# Editing a nanobody against a polyketide cyclase

The target is a polyketide cyclase, or one domain of it, from a Paracoccaceae bacterium: MCSDFTSIRQNYDRALVAELPGGRTAYSYDGIDEFWMGLRASFPNAKFEVHHTIGLDEKMLSPRSAIRWSLSGKHDGLGAFGKPTGADVYIMGISHAEFGPRGIRREFTVFDEVAIWKQILLHSGEV

The starting binder is a nanobody, numbered sequentially along its chain: QVQLVESGGGSVQAGGSLRLSCAASGYTLSSYAVGWFRQAPGKEREGVAALSSLLGLTYYADSVKGRFTVSLDNAKNTVYLQMNSLKPEDTALYYCAAGRASIFLSLSPEQYDYWGQGTQVTVSA

Backbone model:
Amino acid sequence: MCSDFTSIRQNYDRALVAELPGGRTAYSYDGIDEFWMGLRASFPNAKFEVHHTIGLDEKMLSPRSAIRWSLSGKHDGLGAFGKPTGADVYIMGISHAEFGPRGIRREFTVFDEVAIWKQILLHSGEV
Amino acid sequence: QVQLVESGGGSVQAGGSLRLSCAASGYTLSSYAVGWFRQAPGKEREGVAALSSLLGLTYYADSVKGRFTVSLDNAKNTVYLQMNSLKPEDTALYYCAAGRASIFLSLSPEQYDYWGQGTQVTVSA
């Protein structure tokens, strides 16, 4: 289905639960925001791209959406991945959300954090 | 306290271009989702384009895809809406708004907490 996501609210429900990489759970927008800020802080100039979006709007279930995305660029900031190294990194991820009447109730994000560290460490061995 | 000021509106003939600016004071726009909205007389406010610089996402209403481009200048703390190939139906009061960043970027006004006063765009046939 080609869902019209321009009409879906992007605000977060106060009772939200977000499952983040590494088994981390956030129960508030501040926790979700902190997660994304930490990632972006390590890669401040990297390009974030959404490659695919899928929506499901079933009458007996809450609306759902999933996106496949990537982040590509240099490790040139101080953030979740430590001191900048100049390494080129590529991160692919999937995020899923379940929407309620007051906004996103559940959010799930997966990507391979170990692969990011592997890319950084392989580069750092060259400097 | 966030204050948003739009500028760059005006009158233009169909097929022309305008660039709207949304300057912020009191806070850094790169930490927010920023949306452009428009409202024609007697109609509801509708989303036109949205940007999250933190996440690098942009999103456009179907009616403006390929014609409008949203961008951020971090140094000037200003978001731009480049409007090309303008049509009479683009005539409206244009607002910028700022709200919570999300990987699921939206054109819903309810996502946006802070609003500018608006700038008028008029497109003649």

The target site combines helix residues (Tyr29, Trp36, Met37, Arg40), strand residues (including Phe48, Ser65, Ile67, Trp69, Ser95 to Ala97 and Glu107) and a loop from Arg9 to Tyr12. The binder meets it with CDR2 and CDR3.

All structures and outcomes here are model predictions, not experimental results. Each trial edits the incumbent, the best design so far.

## Trial 1: Tyr32→Arg + Leu57→Ile

Binder Tyr32, in CDR1, has no steady target contact, while Leu57, in CDR2, rests on target Phe48. Per the model, binding moves upward, and this variant becomes the incumbent. Ile57 keeps Phe48 and Arg32 finds no steady partner, so the contacts neither explain the gain nor assign it to either edit.

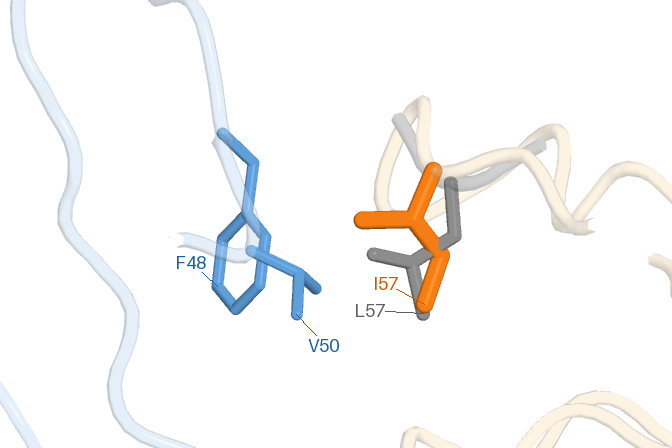
Leu57→Ile beside target Phe48 and Val50, with the old side chain gray, the new one orange and target residues blue. Throughout, dashed lines are the polar contacts of just the one model drawn; the text goes by what most predictions agree on, which may be fewer bonds.

## Trial 2: Leu54→Val

In CDR2, Leu54 packs against target Trp36, Met37 and Arg40, and its backbone hydrogen-bonds to Arg40. Valine likely ties on binding, so leucine stays. All these contacts survive, suggesting that the shorter side chain suffices in this setting.

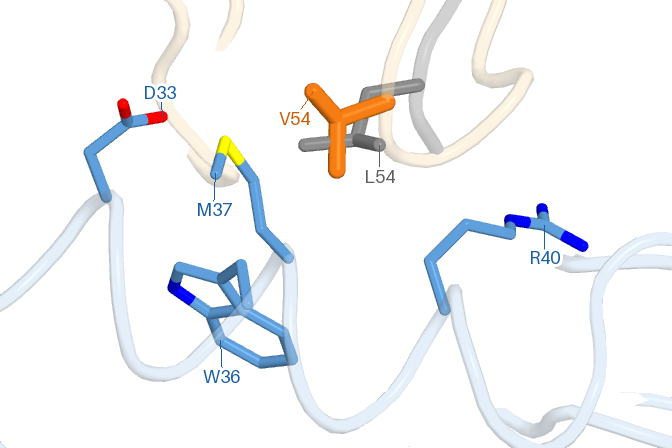
Leu54→Val with target Trp36, Met37 and Arg40.

## Trial 3: Phe104→Leu

Phe104, in CDR3, lies against target Ser65, Ile67, Ser95, His96, Ala97 and Glu107. In silico, leucine should lower affinity, and it is dropped. It misses Ser65 and Glu107, and the binder shifts. Binder Tyr59 gains target Leu56, but Ala101 and Ser102 lose their hydrogen bonds to target Tyr29 and Tyr12. Leucine probably fills too little space to hold the loop in place.

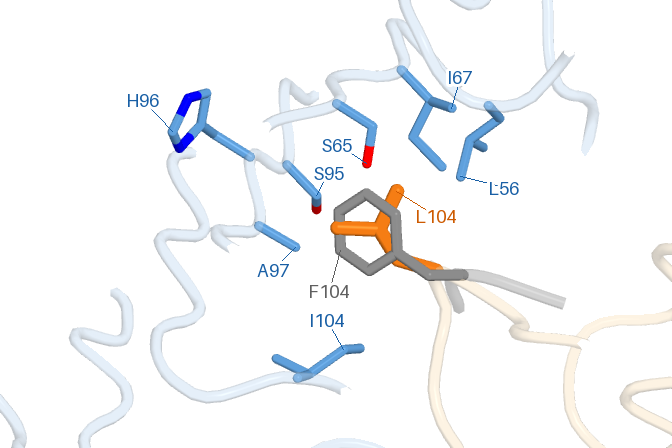
Phe104→Leu with target Ser65, Ile67, Ser95 and Ala97.

## Trial 4: Phe104→Val

Consider valine in place of the same ring on the target's strands. It is predicted to worsen binding sharply and is discarded. No reliable binding geometry emerges, which fits the idea that this position needs more reach than a short, branched side chain offers.

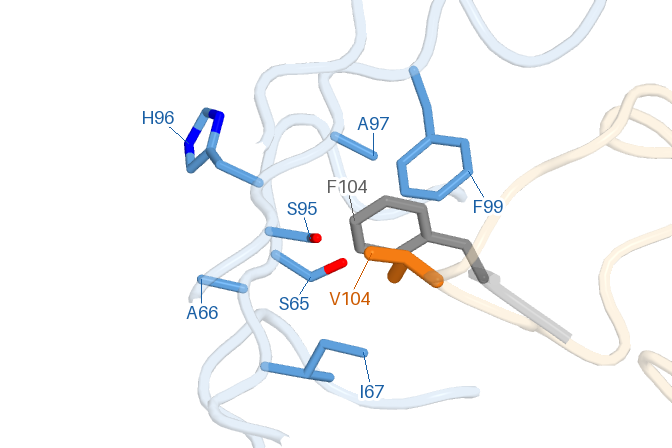
Phe104→Val with target Ser65, Ile67 and Ala97.

## Trial 5: Arg100→Asn + Phe104→Leu

In CDR3, Arg100 leans on target Tyr29 and Phe104 covers the strands. Set against the incumbent, this variant's predicted binding is far inferior, and it is dropped. The model cannot place it with confidence. Leu104 alone costs less, so Asn100 probably adds harm here, perhaps by offering Tyr29 little nonpolar surface.

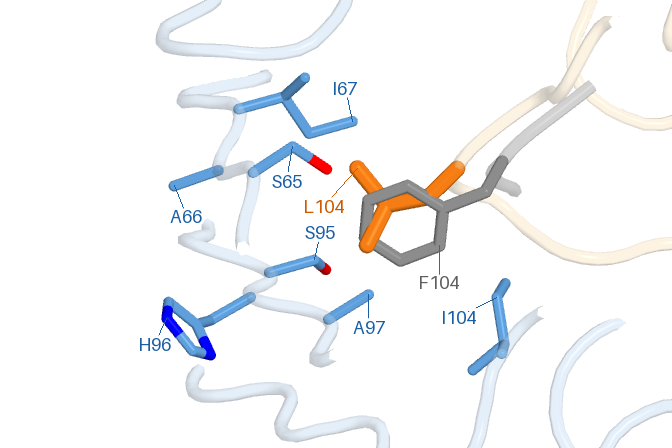
Phe104→Leu with target Ile67, Ser95 and His96.

## Trial 6: Ser52→Leu

Ser52, in CDR2, makes no lasting contact with the target. Leucine renders the binder more potent in the prediction and joins the incumbent. It has no steady partner either, and binder Leu55 loses a backbone hydrogen bond to target Arg40. The contacts do not explain the gain, though leucine might support the loop from within.

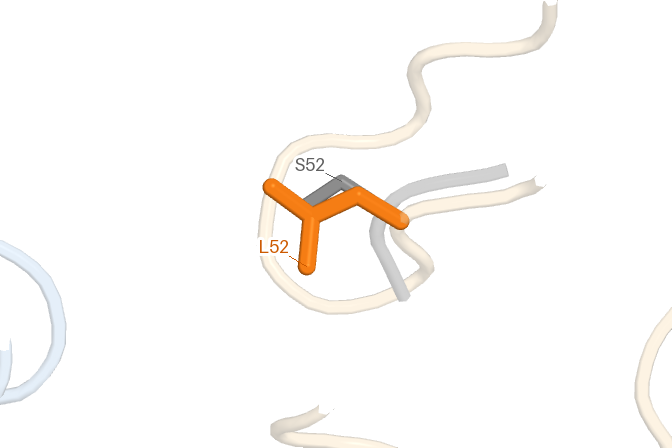
Ser52→Leu, with no target residue close enough to be drawn.

## Trial 7: Ala101→Pro + Phe104→Met

The backbone of binder Ala101 hydrogen-bonds to target Tyr29, while Phe104 now also touches target Ile104. Modelled binding moves neither up nor down, so the incumbent stands.

Proline, which lacks a backbone NH, trades the bond for packing on target Tyr29 and Ile32. Methionine still reaches Ser65 and Glu107, and adds target Leu56 and Ala66 while losing His96. The binder shifts: its Ser102 swaps target Tyr12 for Glu107, and its Leu55 regains the Arg40 bond. A long, flexible side chain may substitute for the ring, but neither edit is tested alone.

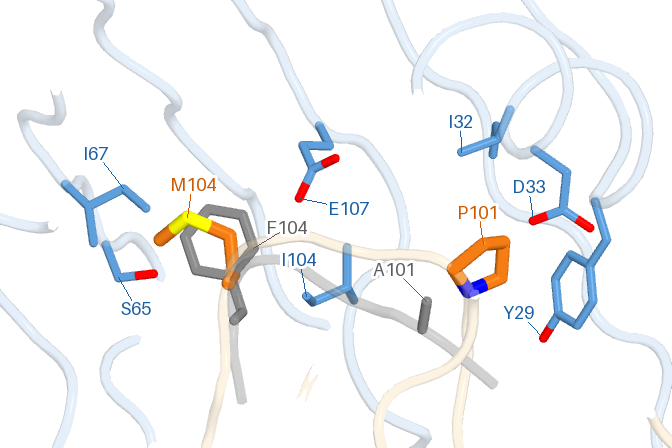
Ala101→Pro + Phe104→Met with target Tyr29, Ile32, Ile67 and Glu107.

## Trial 8: Leu54→Val

With Leu52 in place, binder Leu54 touches target Trp36 and Arg40. Against this incumbent, valine likely loses on binding and is not kept. It holds Arg40 but no longer reaches Trp36. The same edit kept Trp36 and tied in trial 2, so the length needed here seems to depend on neighbouring residues.

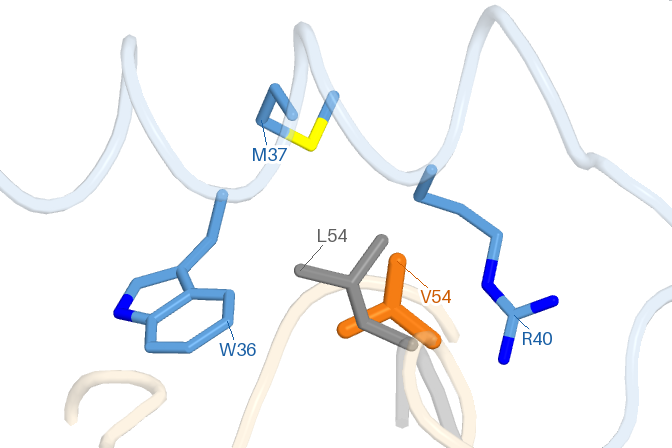
Leu54→Val with target Trp36, Met37 and Arg40.

## Trial 9: Phe104→Trp + Tyr112→Gln

Phe104 sits on the strands, while Tyr112, also in CDR3, has no steady target partner. In silico, the pair should lower affinity greatly, and both edits are discarded. Trp104 hydrogen-bonds to target Glu107, but the binder moves and its Ile103 leaves target Phe48, Trp69 and Ser95. The larger ring may displace its neighbour, although Gln112, still without a partner, could share the blame.

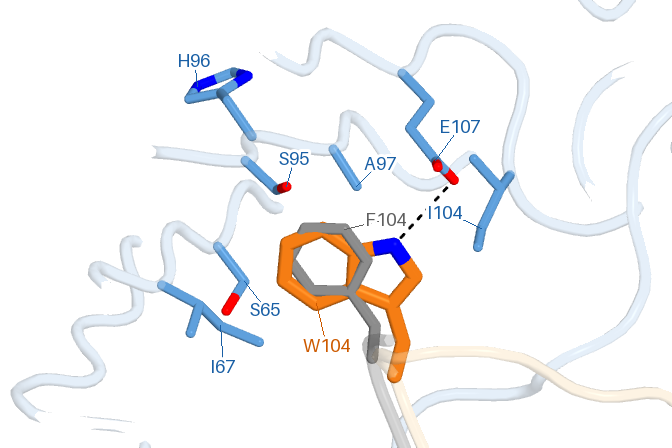
Phe104→Trp with target Ile67, Ser95 and Glu107.

## Trial 10: Phe104→Leu + Glu110→Trp

Consider replacing Phe104 on the strands together with CDR3's Glu110, which touches target Arg9. Predicted binding worsens steeply, and the incumbent stays. Leu104 again misses Ser65 and Glu107, and the shifted binder loses its bonds to Tyr29 and Tyr12. Trp110 lies on target Arg102 and Gly103 instead of Arg9. Removing an acid near that arginine may compound the leucine's cost.

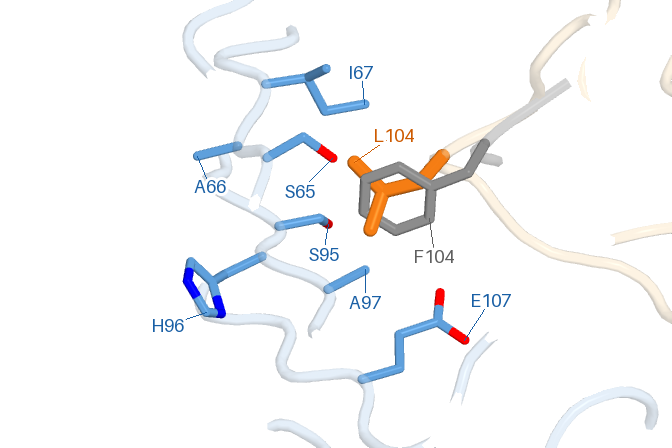
Phe104→Leu with target Ala66, Ile67 and Ser95.

## Trial 11: Phe104→His

Binder Phe104 contacts both nonpolar Ile67 and polar Ser65 and Glu107 on the target. The histidine variant's computed binding is inferior, so phenylalanine remains. His104 hydrogen-bonds to Ser65 and Glu107, and in the shifted complex binder Arg100 forms a salt bridge with target Asp30. These gains probably cannot repay the cost of stripping water from a smaller, polar ring.

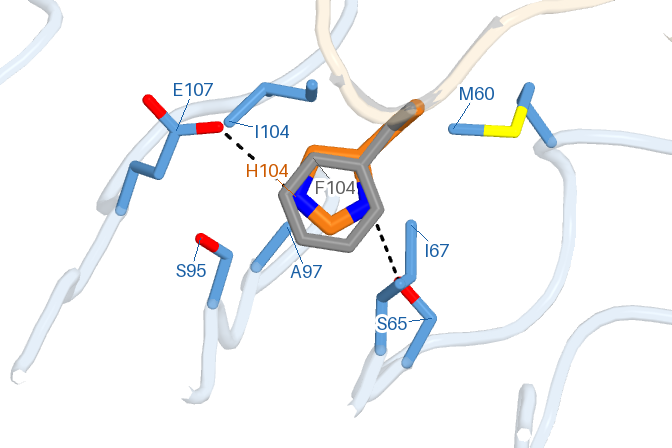
Phe104→His with target Ser65, Ile67 and Glu107.

## Trial 12: Arg100→Ile

Binder Arg100 rests on target Tyr29. Isoleucine renders the binder neither more nor less potent in the model, and arginine stays. Ile100 touches both Tyr29 and Tyr12, while binder Ser102 gains a hydrogen bond to target Asn11. Nonpolar surface, which arginine's stem also supplies, may matter more here than charge.

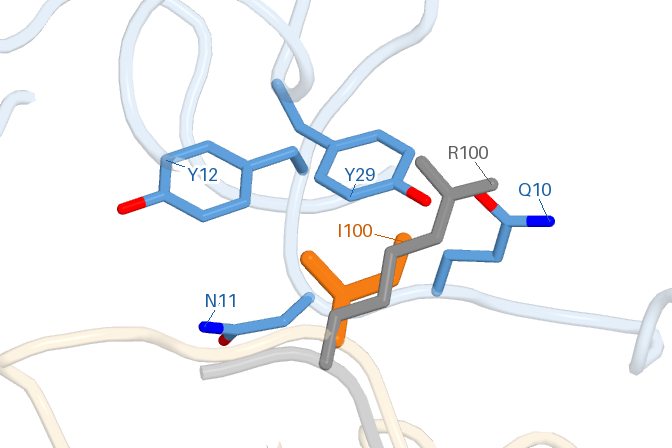
Arg100→Ile with target Asn11, Tyr12 and Tyr29.

## Trial 13: Arg32→Gln

Binder Arg32 now just grazes target Tyr29. Per the model, glutamine leaves binding about level, and it is not adopted. Its contact with Tyr29 is equally faint, so a positive charge seems unnecessary at this peripheral position.

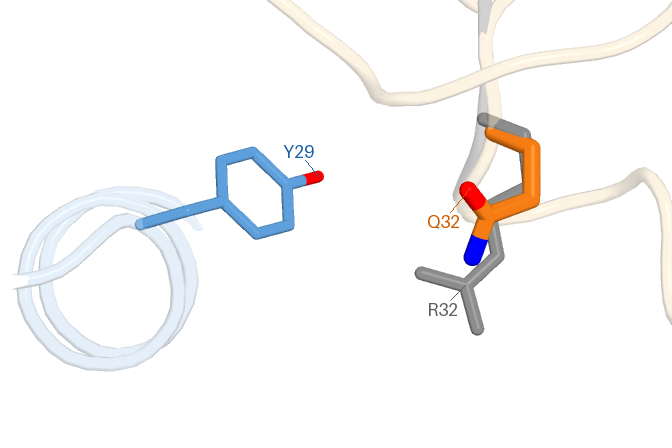
Arg32→Gln near target Tyr29.

## Trial 14: Phe104→Tyr + Tyr114→Asp

Phe104 packs on the strands, and Tyr114, in CDR3, lacks a steady target contact. The pair likely loses on binding and is dropped. Tyr104 hydrogen-bonds to target Glu107 and reaches Phe5 and Gln10, but leaves Ser65, Ser95 and His96. Binder Ser102 loses Tyr12, and Ile103 loses Phe48. The hydroxyl may redirect the ring, though Asp114, which gains no partner, could also contribute.

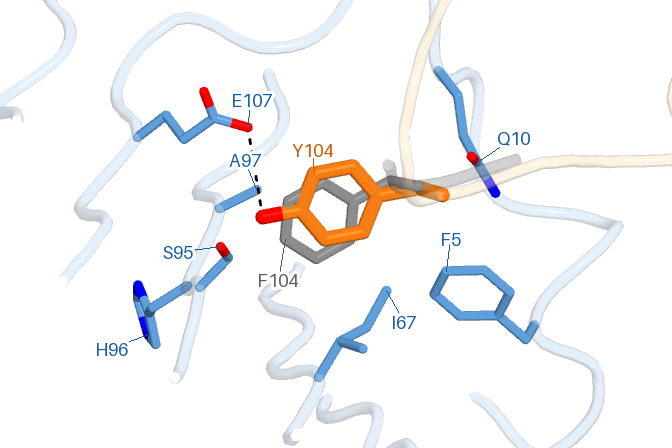
Phe104→Tyr with target Phe5, Gln10, Ile67 and Glu107.

## Trial 15: Ser30→Tyr

Ser30, in CDR1, has no regular partner on the target. In silico, tyrosine should raise affinity, and it enters the incumbent. The ring only brushes target Arg40. Aromatic rings can pair well with arginine, but so faint a contact is an uncertain explanation.

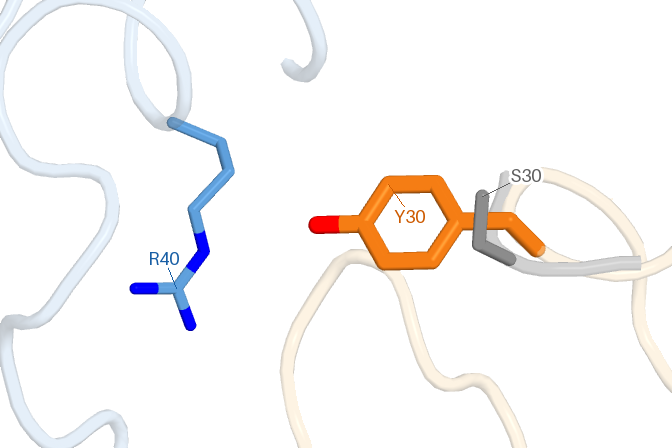
Ser30→Tyr near target Arg40.

## The final design

The best design carries Ser30→Tyr + Tyr32→Arg + Ser52→Leu + Leu57→Ile: QVQLVESGGGSVQAGGSLRLSCAASGYTLYSRAVGWFRQAPGKEREGVAALLSLLGITYYADSVKGRFTVSLDNAKNTVYLQMNSLKPEDTALYYCAAGRASIFLSLSPEQYDYWGQGTQVTVSA

It is predicted to bind far better than the starting nanobody, with moderate confidence in the interface.

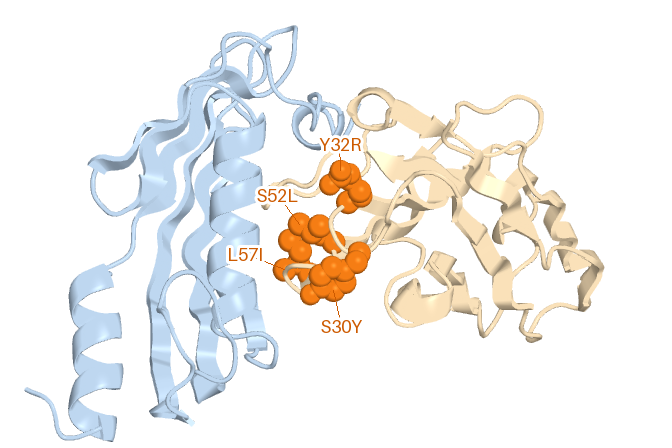
The final complex, with the target pale blue, the binder pale orange and side chains that differ from the start as orange spheres.

## What this target wants

The predictions favor a hydrophobic CDR3 tip: binder Phe104 across the strands, beside Ile103 on target Trp36, Phe48, Trp69 and Ser95. Binder Ala101 and Ser102 hydrogen-bond to target Tyr29 and Tyr12, while arginine or isoleucine serves at position 100. Binder Glu110, Gln111 and Asp113 meet target Arg9, Gln10 and Asn11.

In CDR2, the predictions favor aliphatic side chains, with Leu54, Leu55 and Ile57 covering the target patch around Trp36, Arg40 and Phe48. Binder Leu52 and Tyr30 help despite little or no direct contact.

They disfavor smaller or more polar residues at binder position 104, as well as valine at 54 once Leu52 is present. Tryptophan and tyrosine at 104 also fare poorly, and only methionine holds level, though each of these appears only with a second edit. New hydrogen bonds there do not appear to make up for disturbed packing.